# A nanobody against a DUF4279 domain-containing protein, mutation by mutation

The surface this nanobody covers on its target, a DUF4279 domain-containing protein, consists of β-strands and neighbouring loops, with a mixture of charged, polar and hydrophobic side chains. The structures and binding outcomes described here are all computed predictions, with no affinity measurements behind them.

Target sequence: MSYEIDICCHVSGNDFSPNKAEKLIELKFENKIEVGDLILIGKFKDTLSIIGSASLSPFSNQDKFSDDYLINFIELLSENIDILKSCGVQNFDLSLGIFYKDQCNFSFSSQIIKLLNQTGLTLNISCFQIEN

Starting nanobody: QVQLVESGGGLVQAGGSLRLSCAASGSIYTVRGVGWYRQAPGKQRELVATIFSNGGTNYADSVKGRFTISRDNAKNTVYLQMNSLKPEDTAVYYCRHTIYLLGEYLFYWGQGTQVTVSS

The two are predicted to dock like this:
């Protein structure tokens, strides 16, 4: 039972401006990248971005992951997919970062799988073993 | 450039207390979480405690009830309060920031601060 889960949604598009979109919607973006911005870290460090991108996080991130927590976030994203597409978003990547010690057993309910299919969200899972 | 500076380590007698600090500078990107890790000589680095951006926390079983992780957003600093220290807590303590950008998780480490607990 020694694992931690981070949840966010990465959105991006060639004509997407997170700064402009943020003024038109109630959502707050993190790590906003505009086309032409210099990327300061990571594998794209020191390059100019050819896409706009940003991240969205759940409103509340509880200590304990649950199906309801993920369902609520997917529903929030679903409510905003059409508006974000009209702002130039072309890709929606729901990301789970799983930080585990020895073994992490994780499952998705049929409701979560149905919601992902209905929304067209890409699910990305990144697993990072924490040394014991 | 992201820079993390740990401080607050030192020599303390068993049963004593120390407070470690991890101050971050130079980054405009949102930090998803901050972890404290420790490494004793000849051993692998192990997670001690984590605090997420929303305030959620997690602790290793070996430190539960003795250590408390906290954050001061005004100072951009994360603390590890270590109480009831034992010789087994002797290690170099590192903080790690986790950043998510452009579809990837990125990890940045401090250089470490030594904690030595004498019996």
């Amino acid at each position: 039972m020694s694992y931690e889960i981070d949840i966010c949604c990465h959105v991006s598009g060639n004509d997407f401006s997170p700064n402009k979109a943020e003024k038109l919607i109630e959502l707050k973006f993190e790590n906003k990248i505009e086309v032409g911005d210099l990327i300061l870290i990571g594998k794209f460090k020191d390059t100019l971005s050819i896409i706009g991108s940003a991240s969205l996080s759940p409103f509340s991130n509880q200590d304990k992951f649950s199906d309801d927590y993920l369902i609520n976030f997917i529903e929030l994203l679903s409510e905003n997919i059409d508006i974000l597409k009209s702002c130039g978003v072309q890709n929606f990547d729901l990301s789970l970062g799983i930080f585990y010690k020895d073994q992490c057993n994780f499952s998705f309910s049929s409701q979560i799988i149905k919601l992902l299919n209905q929304t067209g969200l890409t699910l990305n899972i990144s697993c990072f073993q924490i040394e014991n | 450039q992201v820079q993390l500076v740990e401080s607050g380590g030192g020599l303390v007698q068993a049963g004593g207390s120390l407070r470690l600090s991890c101050a971050a500078s130079g980054s405009i990107y949102t930090v998803r979480g901050v972890g404290w890790y420790r490494q004793a000589p000849g051993k692998q680095r192990e997670l001690v405690a984590t605090i997420f951006s929303n305030g959620g926390t997690n602790y290793a079983d070996s430190v539960k009830g003795r250590f408390t992780i906290s954050r001061d957003n005004a100072k951009n600093t994360v603390y590890l309060q270590m109480n009831s220290l034992k010789p087994e807590d002797t290690a170099v303590y590192y903080c790690r920031h986790t950043i998510y950008l452009l579809g990837e998780y990125l990890f940045y480490w401090g250089q470490g601060t030594q904690v030595t607990v004498s019996s």

Numbering is sequential along each chain and follows no antibody scheme. Residues belong to the binder unless labelled as the target's. Each trial modifies the baseline, the best design so far.

## Trial 1: p.Leu106His

If the binder undergoes p.Leu106His, its complex is predicted to form about as readily. In the binding loop CDR3, Leu106 rests against target Ile41 and Gly42, whereas histidine keeps only Ile41. Nearby contacts with target Lys43 and Phe44 also lapse, suggesting some slack along this loop. The baseline stays.

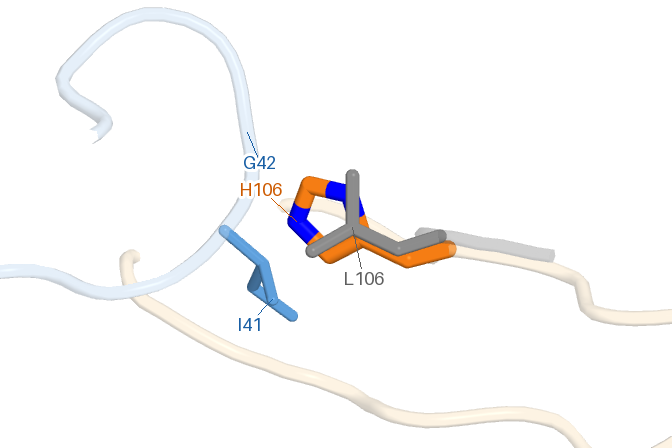
The p.Leu106His site, with the old side chain gray, the new one orange, and target Ile41 and Gly42 blue. In every panel, a dashed line is a polar contact in that particular model; a bond that most other predictions lack is treated as absent in the text.

## Trial 2: p.Arg32Lys, p.Thr98Asp, p.Phe107Tyr

Together, p.Arg32Lys, p.Thr98Asp and p.Phe107Tyr appear severely detrimental to predicted binding, and are discarded. In the baseline, CDR1's Arg32 forms salt bridges with target Asp6 and Glu30, while Thr98 grazes target Phe99 and Phe107 lies against target Phe99 and Phe128. The mutant cannot be placed reliably, so there are no new contacts to explain the loss. Lysine may fail to reproduce arginine's hydrogen bonding, or aspartate may be repelled by nearby target acids.

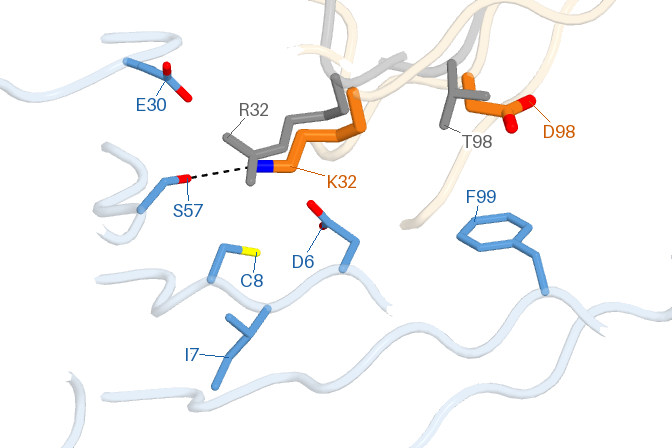
The p.Arg32Lys and p.Thr98Asp sites, with target Asp6, Glu30 and Phe99.

## Trial 3: p.Gly56Tyr, p.Asn58Arg, p.Phe107Thr

Modeling suggests that, upon p.Gly56Tyr, p.Asn58Arg and p.Phe107Thr, the binder retains its affinity. In CDR2, Tyr56 newly reaches target Gln62 and Asp63, and position 58 trades its hydrogen bond to target Glu4 for one to the backbone of target Tyr3. Thr107 gives up phenylalanine's aromatic packing. Gains and losses may cancel, and the baseline stands.

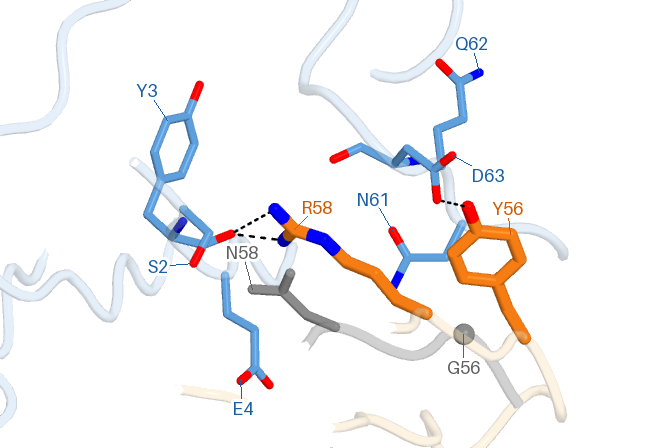
The p.Asn58Arg and p.Gly56Tyr sites, with target Tyr3, Glu4, Gln62 and Asp63.

## Trial 4: p.Tyr29Ile

With p.Tyr29Ile, the complex is expected to form about as readily. Isoleucine preserves this CDR1 position's contact with target Asn31 and Ile41, but loses the packing and backbone hydrogen bond at target Leu40. These seem dispensable, or are offset by shifts elsewhere. Tyr29 stays.

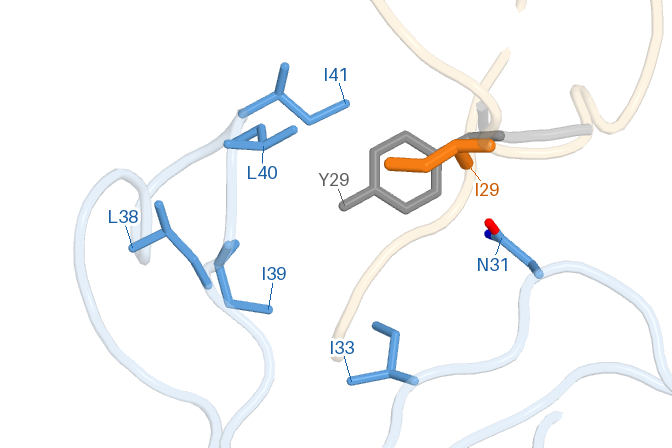
The p.Tyr29Ile site, with target Asn31, Leu40 and Ile41.

## Trial 5: p.Ile28Pro

The mutation p.Ile28Pro appears inconsequential for predicted binding. Both residues lean on target Leu40, so CDR1 seems to accommodate the more rigid proline without profiting from it. The baseline is unchanged.

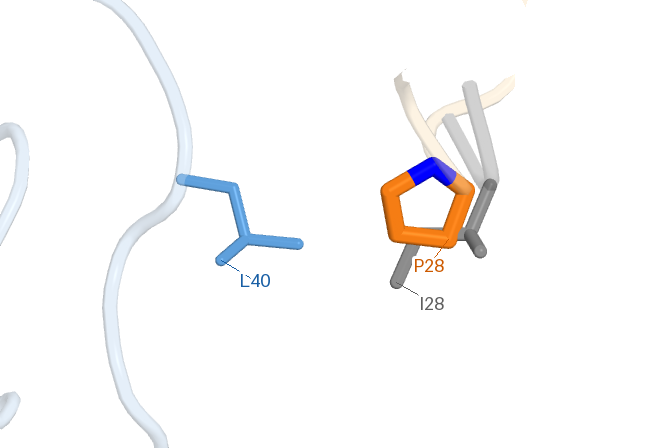
The p.Ile28Pro site beside target Leu40.

## Trial 6: p.Tyr105Trp

Modeling suggests that, upon p.Tyr105Trp, the binder gains affinity. In CDR3, Tyr105 lies on the target's strands, hydrogen-bonding to target Asp6 and the Gly97 backbone. Tryptophan gives up those bonds and contact with target Phe99 and Ser126, but spreads onto target Ile7, Cys8, Ser95 and Leu96, with a hydrogen bond to Ser95.

The broader indole ring probably covers this patch of mostly small residues better. Elsewhere, Tyr37 gains a hydrogen bond and Arg96 a salt bridge to target Glu4, which may also help. This design becomes the baseline.

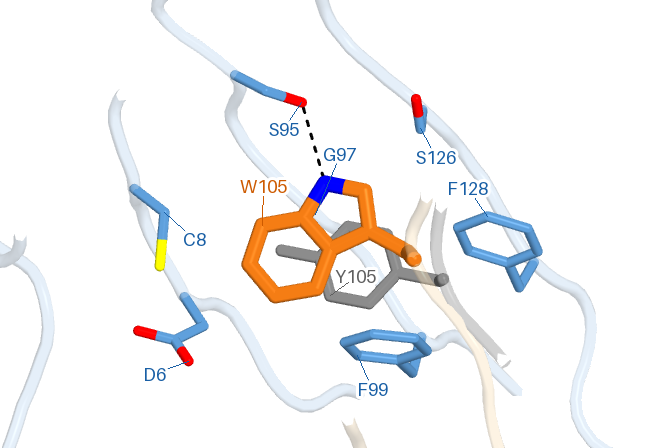
The p.Tyr105Trp site, with target Asp6, Cys8, Ser95, Gly97 and Phe128.

## Trial 7: p.Tyr29Trp

If the binder undergoes p.Tyr29Trp, its complex is predicted to form about as readily. The larger ring adds target Ile33, but the hydrogen bond to target Leu40 disappears, as does Ile28's contact there. The exchange looks even, and Tyr29 remains.

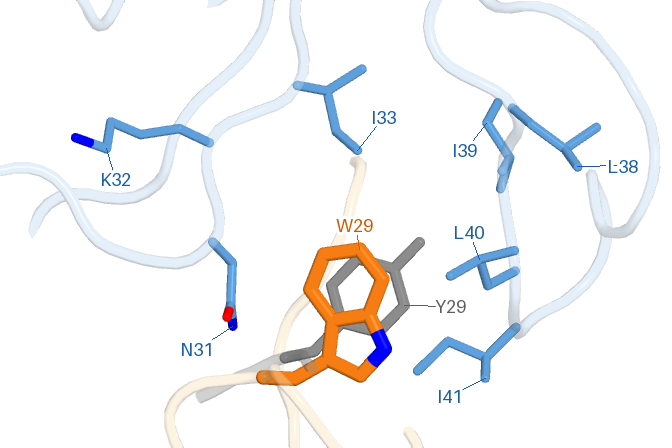
The p.Tyr29Trp site, with target Asn31, Ile33, Leu40 and Ile41.

## Trial 8: p.Tyr29Ala, p.Ser53Tyr, p.Thr98Asn

The combination of p.Tyr29Ala, p.Ser53Tyr and p.Thr98Asn appears detrimental to predicted binding, and is dropped. Alanine no longer reaches target Leu40 and Ile41. Tyr53, like serine, only brushes target Glu30, while Asn98 gains a hydrogen bond to target Glu4 and packing against target Phe99. Lost bulk at position 29 is a plausible cause, though it is not isolated.

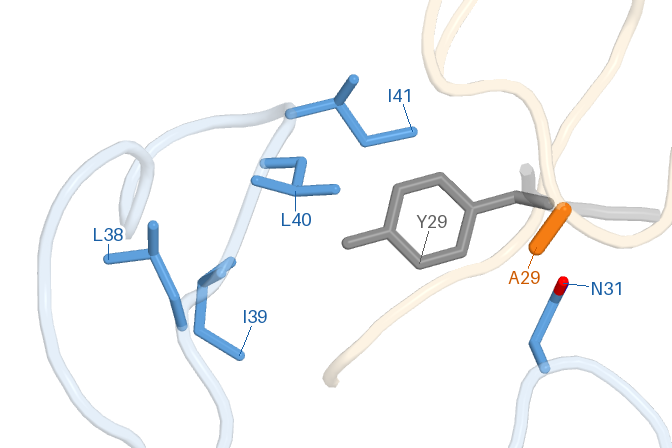
The p.Tyr29Ala site, with target Asn31, Leu40 and Ile41.

## Trial 9: p.Tyr29Gly, p.Arg32Leu, p.Gly103Ser

Modeling suggests a large loss of affinity upon p.Tyr29Gly, p.Arg32Leu and p.Gly103Ser. Leu32 still touches target Cys8, but cannot make arginine's salt bridges to target Asp6 and Glu30 or its hydrogen bond to target Ser57. Gly29 forfeits the tyrosine's packing. Either loss could outweigh the new hydrogen bonds, including that from Ser103 to target Asp93. The baseline holds.

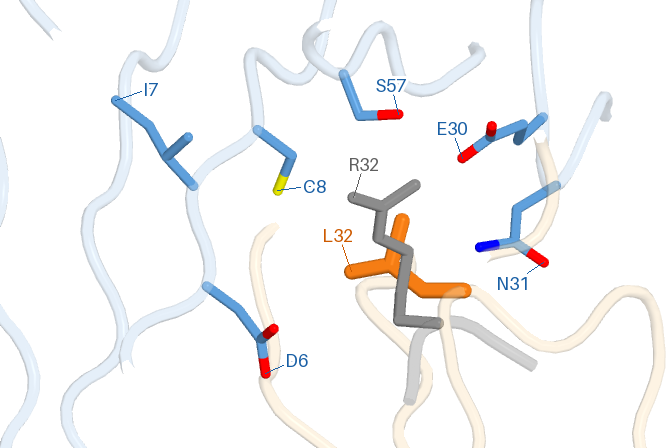
The p.Arg32Leu site, with target Asp6, Cys8, Glu30 and Ser57.

## Trial 10: p.Tyr29Phe, p.Thr30Ser, p.Tyr59Arg

With p.Tyr29Phe, p.Thr30Ser and p.Tyr59Arg, the complex is expected to form less readily. Phe29 packs as tyrosine does but lacks the hydrogen bond to target Leu40. Ser30 keeps its backbone bond to target Asn31, losing threonine's side-chain bond there and its contact with target Glu30. Position 59 hardly meets target Met1 either way. Since other replacements of Tyr29 shed its hydrogen bond harmlessly, suspicion leans toward Ser30, without proof. None is kept.

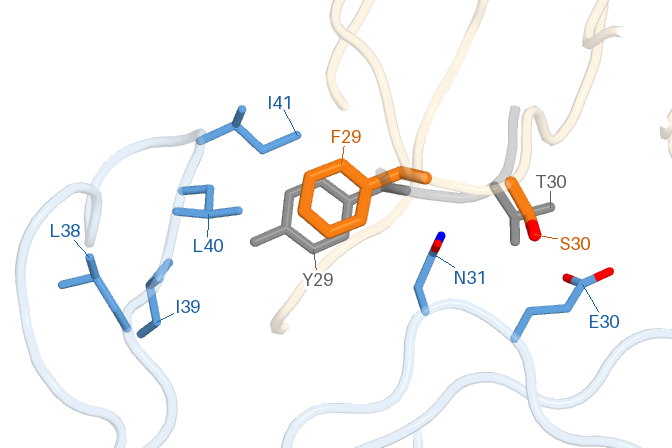
The p.Tyr29Phe and p.Thr30Ser sites, with target Glu30, Asn31 and Leu40.

## Trial 11: p.Tyr108Phe

The mutation p.Tyr108Phe appears inconsequential for predicted binding. At the end of CDR3, tyrosine skims target Ile41 and Gly42, and phenylalanine settles closer to Ile41. This peripheral contact seems to add little, and the baseline stays.

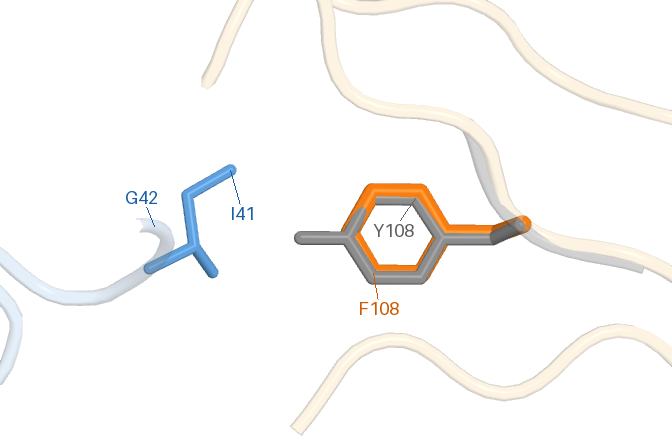
The p.Tyr108Phe site, with target Ile41 and Gly42.

## Trial 12: p.Ser53Asn

Modeling suggests that, upon p.Ser53Asn, the binder retains its affinity. The longer CDR2 side chain turns a glancing contact with target Glu30 into a hydrogen bond, which may merely replace bonds to water. The mutation is not adopted in this trial.

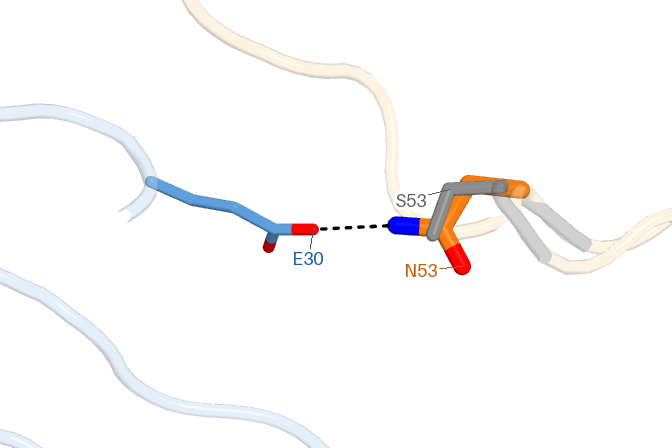
The p.Ser53Asn site beside target Glu30.

## Trial 13: p.Leu101Phe, p.Gly103Leu, p.Trp105Tyr

If the binder undergoes p.Leu101Phe, p.Gly103Leu and p.Trp105Tyr, its complex is predicted to form about as readily. Phe101 adds target Ile39 to leucine's contacts, and Leu103 lies against target His10 and Asp93, which glycine scarcely reaches. Tyr105 resumes its original contacts. Because tyrosine is the less favored residue in trial 6, the other mutations may be compensating. The baseline keeps Trp105.

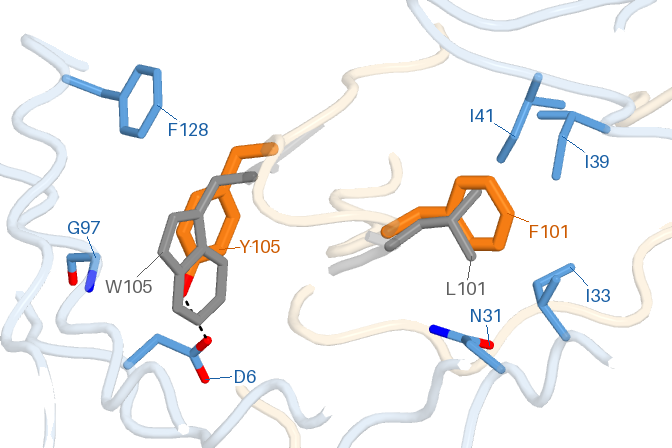
The p.Trp105Tyr and p.Leu101Phe sites, with target Asp6, Ile33, Ile39, Gly97 and Phe128.

## Trial 14: p.Gly35Ser

The mutation p.Gly35Ser appears beneficial to predicted binding. Glycine at the end of CDR1 is only just in reach of target Glu4, whereas serine offers it a hydrogen bond. Tyr37 also closes against that glutamate. A small hydroxyl donor plausibly suits a carboxylate already held by Tyr37 and Arg96. Ser35 joins the baseline.

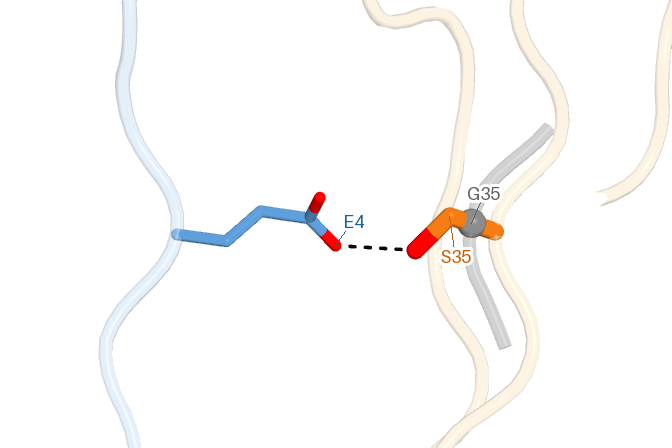
The p.Gly35Ser site beside target Glu4.

## Trial 15: p.Ile99Leu, p.Leu101Phe, p.Gly103Leu

Together, p.Ile99Leu, p.Leu101Phe and p.Gly103Leu appear detrimental to predicted binding. Phe101 and Leu103 repeat their contacts from trial 13, but Leu99 largely loses isoleucine's hold on target Ile41. Tyr108 also leaves that residue, and Tyr100 loses a hydrogen bond to the backbone of target Asp93. Altered branching at position 99 may be responsible, although the two trials also differ at positions 35 and 105. The baseline stands.

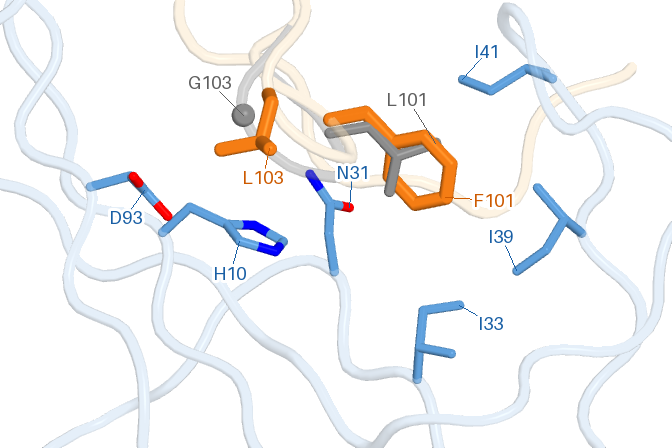
The p.Leu101Phe and p.Gly103Leu sites, with target His10, Ile33, Ile39 and Asp93.

## Trial 16: p.Gly33Arg, p.Ser53Asn, p.Gly103Leu

Modeling suggests that, upon p.Gly33Arg, p.Ser53Asn and p.Gly103Leu, the binder gains affinity. Where CDR1's Gly33 makes no lasting contact, arginine forms salt bridges with target Glu4, Asp6 and Asp63 and hydrogen-bonds to the backbone of target Ile5. Asn53 only grazes target Glu30, and Leu103 again covers target His10 and Asp93.

A positive charge amid these acids is the likeliest explanation, but Arg33 is never tested alone. All three mutations enter the baseline.

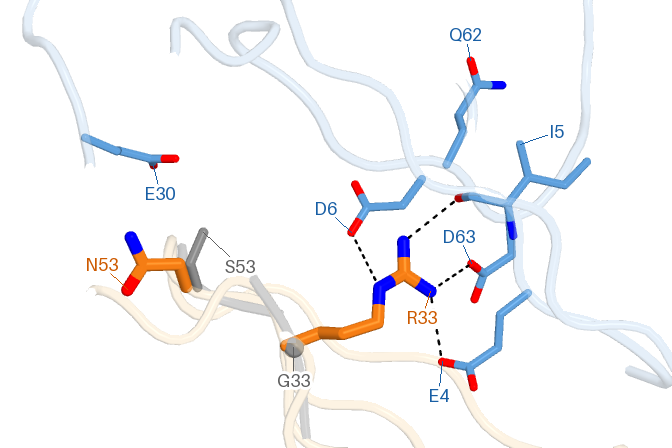
The p.Gly33Arg and p.Ser53Asn sites, with target Glu4, Asp6, Glu30 and Asp63.

## What this target wants from a binder

The best design carries p.Gly33Arg, p.Gly35Ser, p.Ser53Asn, p.Gly103Leu and p.Tyr105Trp. It is predicted to bind far better than the starting nanobody, and its interface is modeled with confidence.

Final sequence: QVQLVESGGGLVQAGGSLRLSCAASGSIYTVRRVSWYRQAPGKQRELVATIFNNGGTNYADSVKGRFTISRDNAKNTVYLQMNSLKPEDTAVYYCRHTIYLLLEWLFYWGQGTQVTVSS

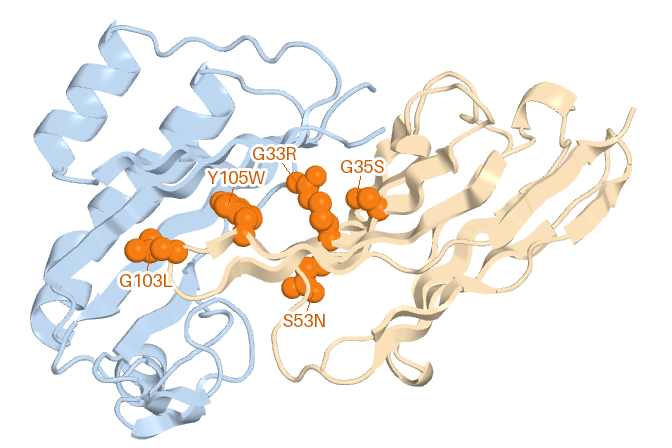
The final complex, with the target pale blue, the binder pale orange, and side chains that differ from the start as orange spheres.

The predictions favor positive charges and hydrogen-bond donors facing the target's acidic Glu4, Asp6, Glu30 and Asp63. Binder Arg32, Arg33 and Arg96 supply the charge, while Ser35 and framework Tyr37 donate hydrogen bonds to target Glu4.

On the strands around target Cys8, Ser95 and Gly97, they favor a broad aromatic at position 105, with Tyr100 alongside. Around target Ile41, they keep the hydrophobic packing of Tyr29, Ile99 and Leu101, although position 29 also accepts isoleucine or tryptophan. The single mutations at positions 28, 53, 106 and 108 make little predicted difference.

The predictions disfavor designs that replace Arg32, shrink position 29 to alanine or glycine, or swap Thr30 or Ile99 for a close relative. Each of these cautions is an inference from mutations made in combination.